Engineer: The target is a KIB1-4 beta-propeller domain-containing protein from Brassicaceae.

Target sequence: MLDKCSMTNHLVESPCGELFFIKWYTQCIHKEDEDGDLEFIHSSTKRFMVFRQDGMSKDFCYTEDIGDLCIFLSESEAFCVKTSLYPGLKPNSIYYLGPRLGSYDLASGTNSPFLYPFDLFSEF

Starting nanobody, numbered sequentially along its chain: EVQLVESGGGLVQAGGSLRLSCAASGSLSDSLVTGWYRQAPGKQRVVVASIWLERLKIYSNSVKGRFTISRDNAKNTVYLQMNSLKPEDTAVYYCWLLDFGEKLYWGQGTQVTVSS

This is the structural model for those sequences.
């Protein structure tokens, strides 16, 4: 399944100096126009995989638990915060700014695009 | 529970500048994301610029280098400085805010018209 998605790689450092490597999987959404040609509409986030660097071996190990941390991720930039600094922010999550905004729960693997009364798209 | 009111739109010649303002009724420090989107007639709504947790500013490629988003928490106001305006920037510009409860708010918009 993931082999059929587009994927980007991201590196982010936590406030405590931990390194995380993130794979961001998206699927391009297309529609047929009146002539039968495919027209790109937007990309849809499908999944993230997060890898924590071990402090001793320096290897990156898959994880679904980053504790009280939260990662903010766009195509070009990333940062990580402790959720104790921001009441209401969901721990162990990724908030992403792609063609659509959303959150991703690492423990459950649940992708929750933010619901709008209208579609918002990025010009990327 | 949060109200957003945009101002600063108008008619301007190509190459000109405008500064949009968005006054919020609540504290901006309680926001996860604040930003601007625009909608031209017959077009989709497009995110133009956003600020995440007062730290990360993100711009669409069509406005990078020309537009600057900023915010003033003391005035509960978000700004969009628009320089080197082009006719294709003509749209209604809306301020938007996502709070920590993941509830989305937007204003009624301000018209920007760039004549050639």
């Amino acid at each position: 399944m993931l082999d059929k998605c587009s994927m980007t790689n991201h590196l982010v450092e936590s406030p405590c100096g931990e390194l995380f490597f993130i794979k961001w999987y998206t699927q391009c959404i297309h529609k047929e126009d009146e002539d039968g040609d495919l027209e790109f509409i937007h990309s849809s986030t499908k999944r993230f995989m997060v890898f924590r660097q071990d402090g001793m071996s320096k290897d990156f190990c898959y994880t679904e638990d980053i504790g009280d941390l939260c990662i903010f991720l766009s195509e070009s930039e990333a940062f990580c915060v402790k959720t104790s600094l921001y009441p209401g922010l969901k721990p162990n999550s990724i908030y992403y700014l792609g063609p659509r905004l959303g959150s991703y729960d690492l423990a459950s693997g649940t992708n929750s695009p933010f619901l709008y009364p209208f579609d918002l798209f990025s010009e990327f | 529970e949060v109200q957003l009111v945009e101002s600063g739109g108008g008619l301007v010649q190509a190459g000109g500048s405008l500064r949009l303002s968005c006054a919020a009724s609540g504290s901006l420090s309680d926001s996860l994301v604040t930003g601007w989107y625009r909608q031209a007639p017959g077009k989709q709504r497009v995110v133009v610029a956003s600020i995440w947790l007062e730290r990360l500013k993100i711009y669409s490629n069509s406005v990078k280098g020309r537009f600057t988003i900023s915010r003033d928490n003391a005035k509960n106001t978000v700004y969009l400085q628009m320089n080197s305006l082009k006719p294709e920037d003509t749209a209604v510009y809306y301020c938007w805010l996502l709070d920590f409860g993941e509830k989305l708010y937007w204003g009624q918009g301000t018209q920007v018209t760039v004549s050639s």

Analyst: The structures here are predicted, and every binding outcome is computed from them rather than measured.

Engineer: Could R55H/E102R weaken the interaction with the target?

Analyst: Unlikely; predicted binding stays similar. In CDR3, Arg102 gives up glutamate's salt bridge to target Lys90 but hydrogen-bonds to the backbone of target Pro113. In CDR2, His55 keeps target Phe79 and adds Val81. These trades may cancel. The starting design remains the template, the best so far, on which each round builds.

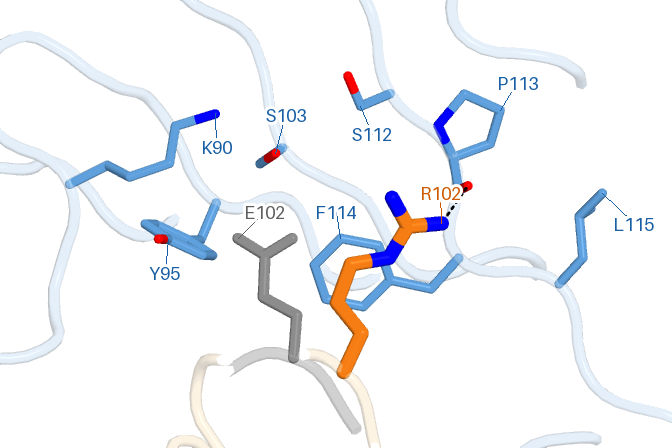
E102R near target Lys90, Pro113 and Phe114, with the old side chain gray, the new one orange and target residues blue. These views use one predicted model apiece and draw its polar contacts as dashes; some don't hold up in repeat predictions, and the text doesn't count them.

Engineer: Does L56K make this a better binder?

Analyst: No, it is predicted to be about the same, so the template stays. Like leucine, Lys56 lies against target Glu77 and Phe79, and it adds a salt bridge to Glu77. That attraction may only repay the cost of drawing both charges away from water.

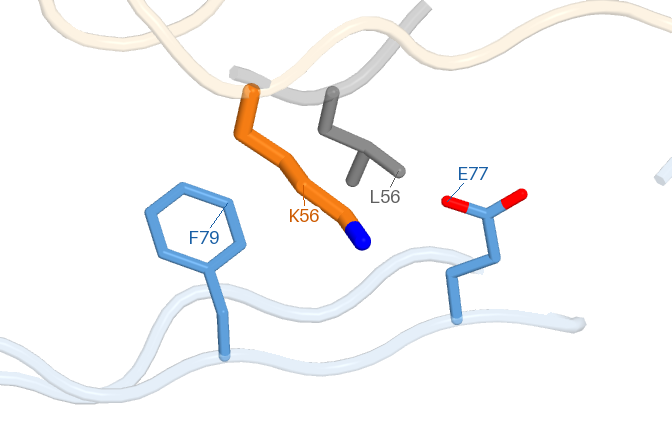
L56K beside target Glu77 and Phe79.

Engineer: Tell me plainly whether R55L/L56V helps or harms binding.

Analyst: Neither, really, by prediction. Val56 keeps target Glu77 and Phe79, while Leu55 only grazes Phe79, where arginine rests more fully. Binder Ser60 gains a hydrogen bond to target Glu123, without evident net benefit. Neither substitution is kept.

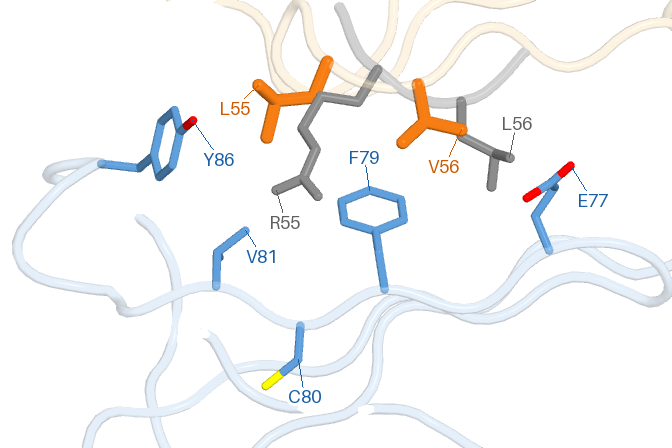
R55L/L56V near target Glu77, Phe79, Val81 and Tyr86.

Engineer: Identify the impact of L56M/I58A on binding strength.

Analyst: Computed strength is essentially unaffected, and the template stands. The longer Met56 adds target Leu73 and Ser74 to leucine's contacts, while the small Ala58 nearly loses target Leu97. A gain could be offsetting a loss, or both could be unimportant.

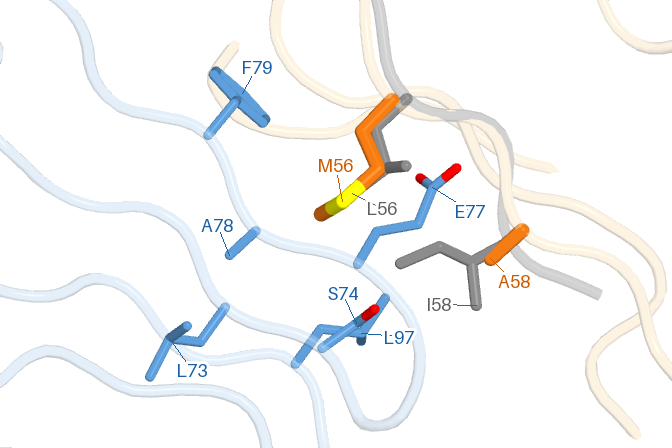
L56M/I58A with target Leu73, Ser74, Phe79 and Leu97.

Engineer: How does L98I change affinity for the target?

Analyst: It raises predicted affinity, and this becomes the template. The CDR3 side chain moves from target Phe114 to Tyr116, and binder Glu102 gains a backbone hydrogen bond with Tyr116. Isoleucine branches closer to the backbone than leucine, which may settle the loop in a better-fitting shape.

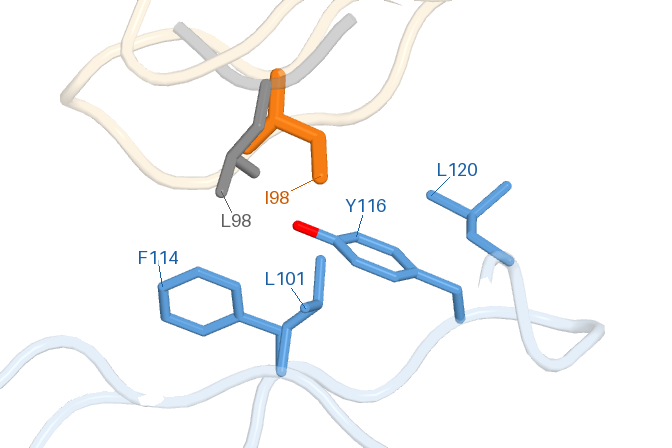
L98I near target Phe114 and Tyr116.

Engineer: Could E102T weaken the interaction?

Analyst: Unlikely; it is expected to stay similar. Thr102 loses the salt bridge to target Lys90 but retains the Phe114 contact and the backbone hydrogen bond with Tyr116. The charge pair therefore seems dispensable. The template keeps Glu102.

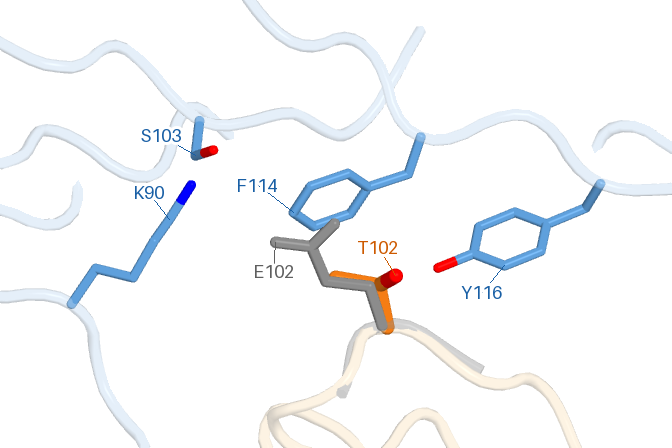
E102T with target Lys90, Phe114 and Tyr116.

Engineer: Does L32N/L56T make this a better binder?

Analyst: No, a far worse one in the predictions, and both are dropped. Leu32 in CDR1 nestles against target Phe72, Tyr95 and Phe114, whereas Asn32 only brushes Phe72, Leu89 and Tyr95. Thr56 loses target Glu77, and the nanobody shifts on the target. A polar amide facing aromatic rings is the likelier cause, since position 56 tolerates other changes, but this round cannot separate the two.

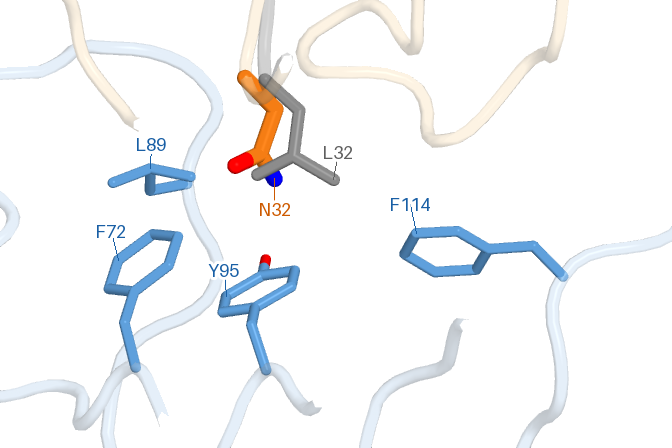
L32N among target Phe72, Leu89, Tyr95 and Phe114.

Engineer: Tell me plainly whether E102P helps or harms.

Analyst: Neither, as modelled, so the template is unchanged. Proline still touches target Phe114 but loses both the Lys90 salt bridge and the backbone hydrogen bond with Tyr116. This suggests that the hydrogen bond alone does not explain the benefit of L98I.

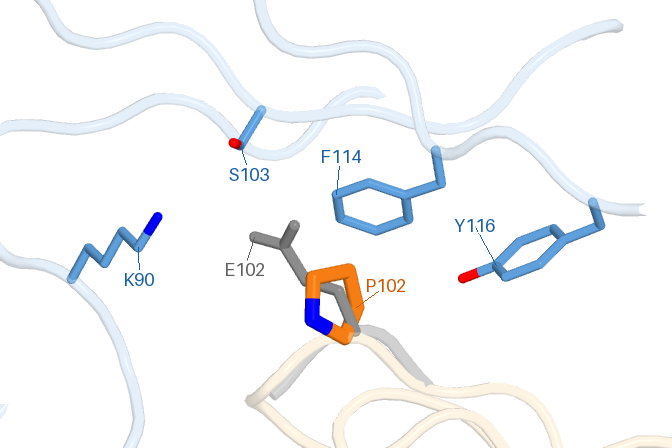
E102P beside target Lys90, Phe114 and Tyr116.

Engineer: Identify the impact of R55Y on binding strength.

Analyst: Predicted strength is about the same, and Arg55 stays. Tyrosine keeps target Phe79 and reaches Val81, which binder Leu53 now also meets. Extra nonpolar contact here seems to add little, consistent with the earlier histidine.

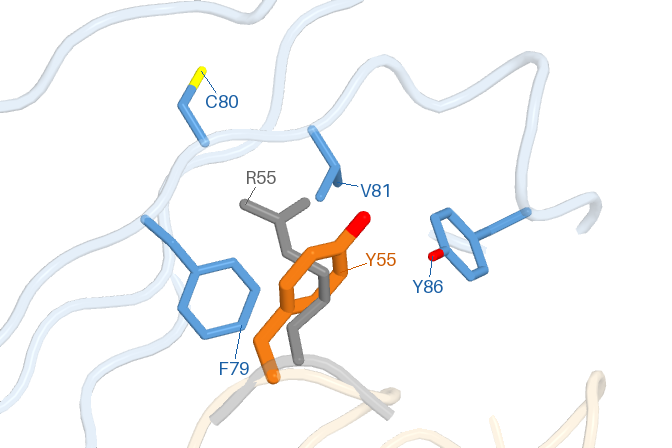
R55Y near target Phe79 and Val81.

Engineer: How does L53F/I98A change affinity?

Analyst: It lowers predicted affinity, so the pair is discarded. Phe53 meets the same target rings as leucine: Phe72, Phe79 and Tyr86. Ala98 touches target Phe114 instead of Tyr116, and binder Glu102 loses its backbone hydrogen bond. Crowding at 53, lost bulk at 98, or both could be responsible.

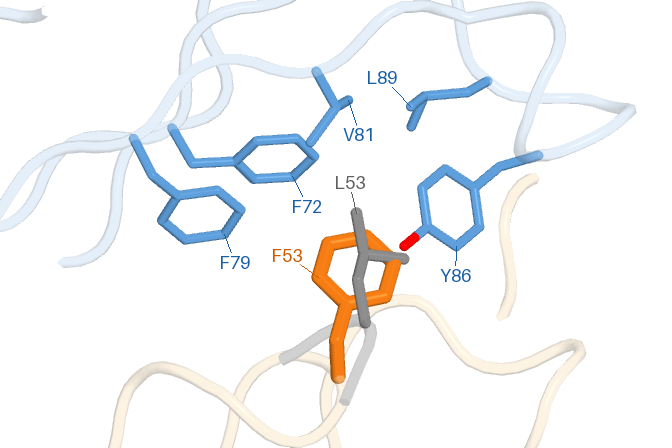
L53F among target Phe72, Phe79 and Tyr86.

Engineer: Could L56M/F100M weaken the interaction?

Analyst: Unlikely; it is predicted to strengthen it, and both enter the template. Met56 keeps target Glu77 and Phe79 and adds Ser74 and Leu97. In CDR3, Met100 holds target Gly88 and Leu89 but, in this structure, lacks phenylalanine's contacts with Tyr86 and Pro87. Flexible methionines may follow these surfaces more comfortably, though neither can be credited alone.

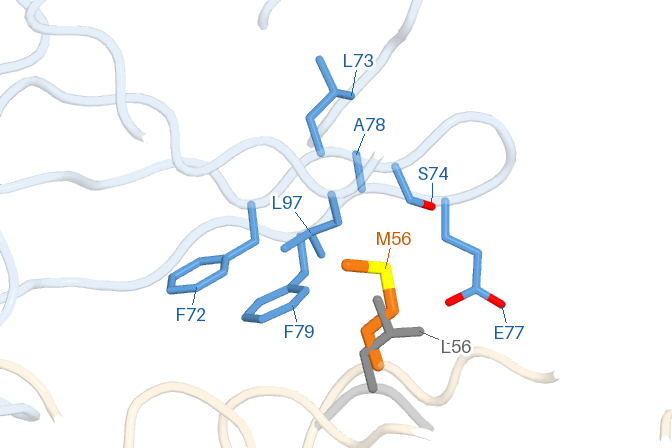
L56M with target Ser74, Glu77, Phe79 and Leu97.

Engineer: Does L104W make this a better binder?

Analyst: Yes, by prediction, and it joins the template. Trp104 in CDR3 keeps target Tyr116 and Leu120, exchanges Phe118 for Pro117, and hydrogen-bonds to the backbone of Leu115. Its broad ring and NH donor, which leucine lacks, probably suit this loop. Binder Arg45 and Val47 also gain backbone hydrogen bonds with target Phe121, although binder Trp96 and Ile98 lose contacts.

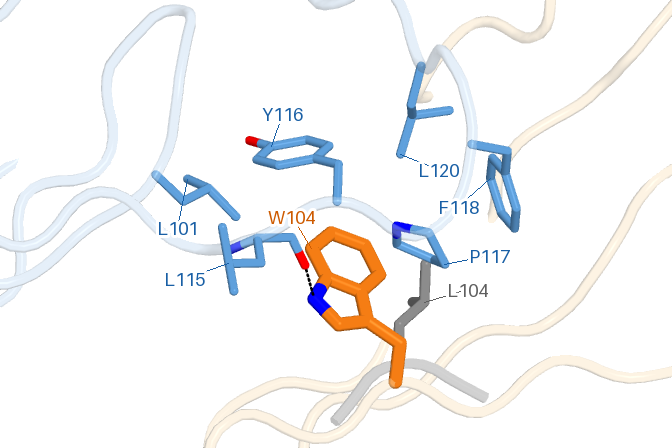
L104W beside target Leu115, Tyr116, Pro117 and Leu120.

Engineer: Tell me plainly whether V33M helps or harms.

Analyst: It harms predicted binding greatly and is dropped. Val33 in CDR1 has no stable target contact, while methionine reaches target Leu101. Binder Val46 loses target Phe121, but other contacts appear, so the contacts hardly explain the fall. Perhaps the longer chain disturbs neighbouring binder residues.

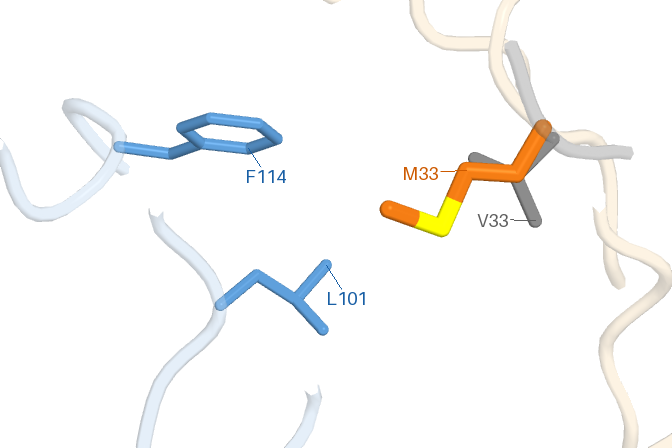
V33M near target Leu101 and Phe114.

Engineer: Identify the impact of W52F on binding strength.

Analyst: Modelled strength is essentially unaffected. The smaller CDR2 ring loses target Phe72 but keeps Leu97 and Leu101, and binder Met56 picks up Leu97. Covering those leucines may be enough. The template retains Trp52.

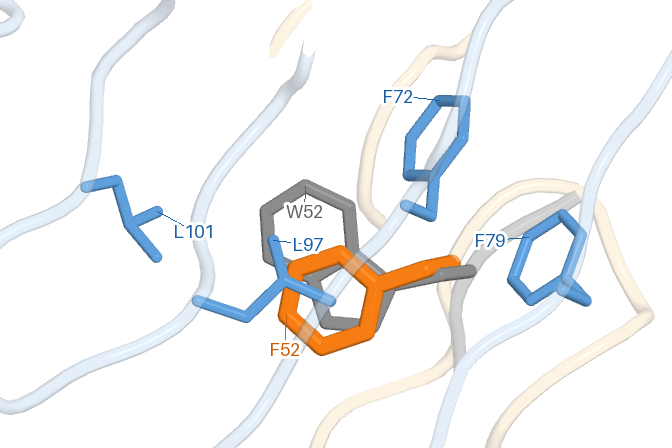
W52F with target Phe72, Leu97 and Leu101.

Engineer: How does R55K change affinity?

Analyst: It probably leaves it unchanged, going by the prediction, so the template holds. Lysine preserves the positive charge and the contact with target Phe79, and adds Val81. Once again, reaching Val81 brings no apparent advantage.

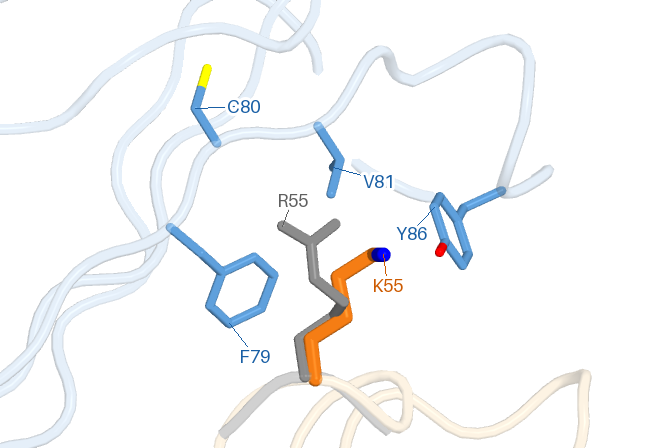
R55K beside target Phe79 and Val81.

Engineer: Could L53Y weaken the interaction?

Analyst: Yes, it is predicted to weaken it severely, and Leu53 stays. Tyrosine keeps target Phe72 and Tyr86 but trades Phe79 for Leu89, and binder Val46 loses target Phe121. A rigid ring with a polar hydroxyl may fit poorly in this aromatic cluster. A size limit would also agree with the round containing L53F.

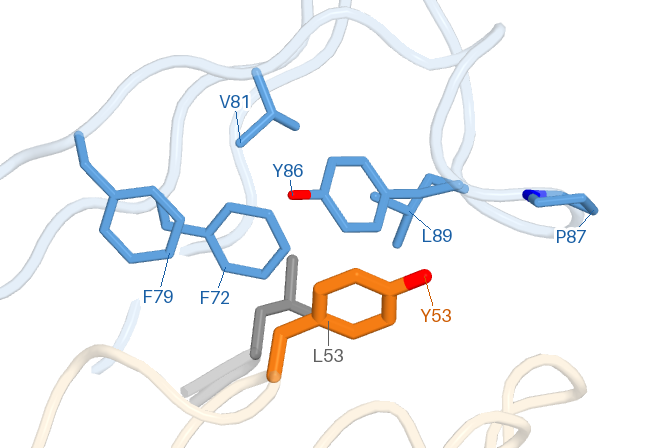
L53Y among target Phe72, Phe79, Tyr86 and Leu89.

Engineer: Which design is best overall?

Analyst: The template carrying L56M/L98I/F100M/L104W, with a confidently modelled interface and far better predicted binding than the start.

Its sequence: EVQLVESGGGLVQAGGSLRLSCAASGSLSDSLVTGWYRQAPGKQRVVVASIWLERMKIYSNSVKGRFTISRDNAKNTVYLQMNSLKPEDTAVYYCWLIDMGEKWYWGQGTQVTVSS

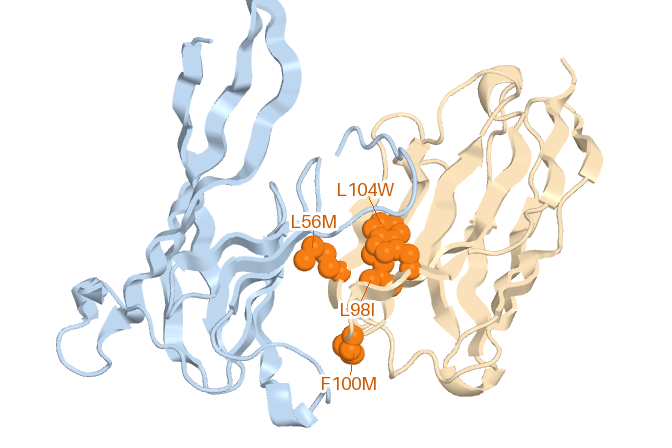
The whole final complex, with the target pale blue, the binder pale orange and the side chains of L56M/L98I/F100M/L104W as orange spheres.

Engineer: What does this target want from a binder?

Analyst: The predictions favor hydrophobic side chains of well-matched shape. Binder Leu32 and Leu53 meet the aromatic patch around target Phe72, while tryptophan or phenylalanine at 52 covers target Leu97 and Leu101. Along the target loop from Phe114 to Phe124, they favor isoleucine at 98 and tryptophan at 104, accompanied by framework contacts from Tyr37 and Trp106 and backbone hydrogen bonds from Arg45 and Val47. Methionines at 56 and 100 are favored as a pair.

Binder positions 55 and 102 accept varied chemistry, and adding or removing the salt bridges at 56 and 102 changes little in computed binding. The predictions argue against methionine at 33 and tyrosine at 53. Less certainly, because these come from paired substitutions, they also discourage a polar residue at 32, phenylalanine at 53 and alanine at 98.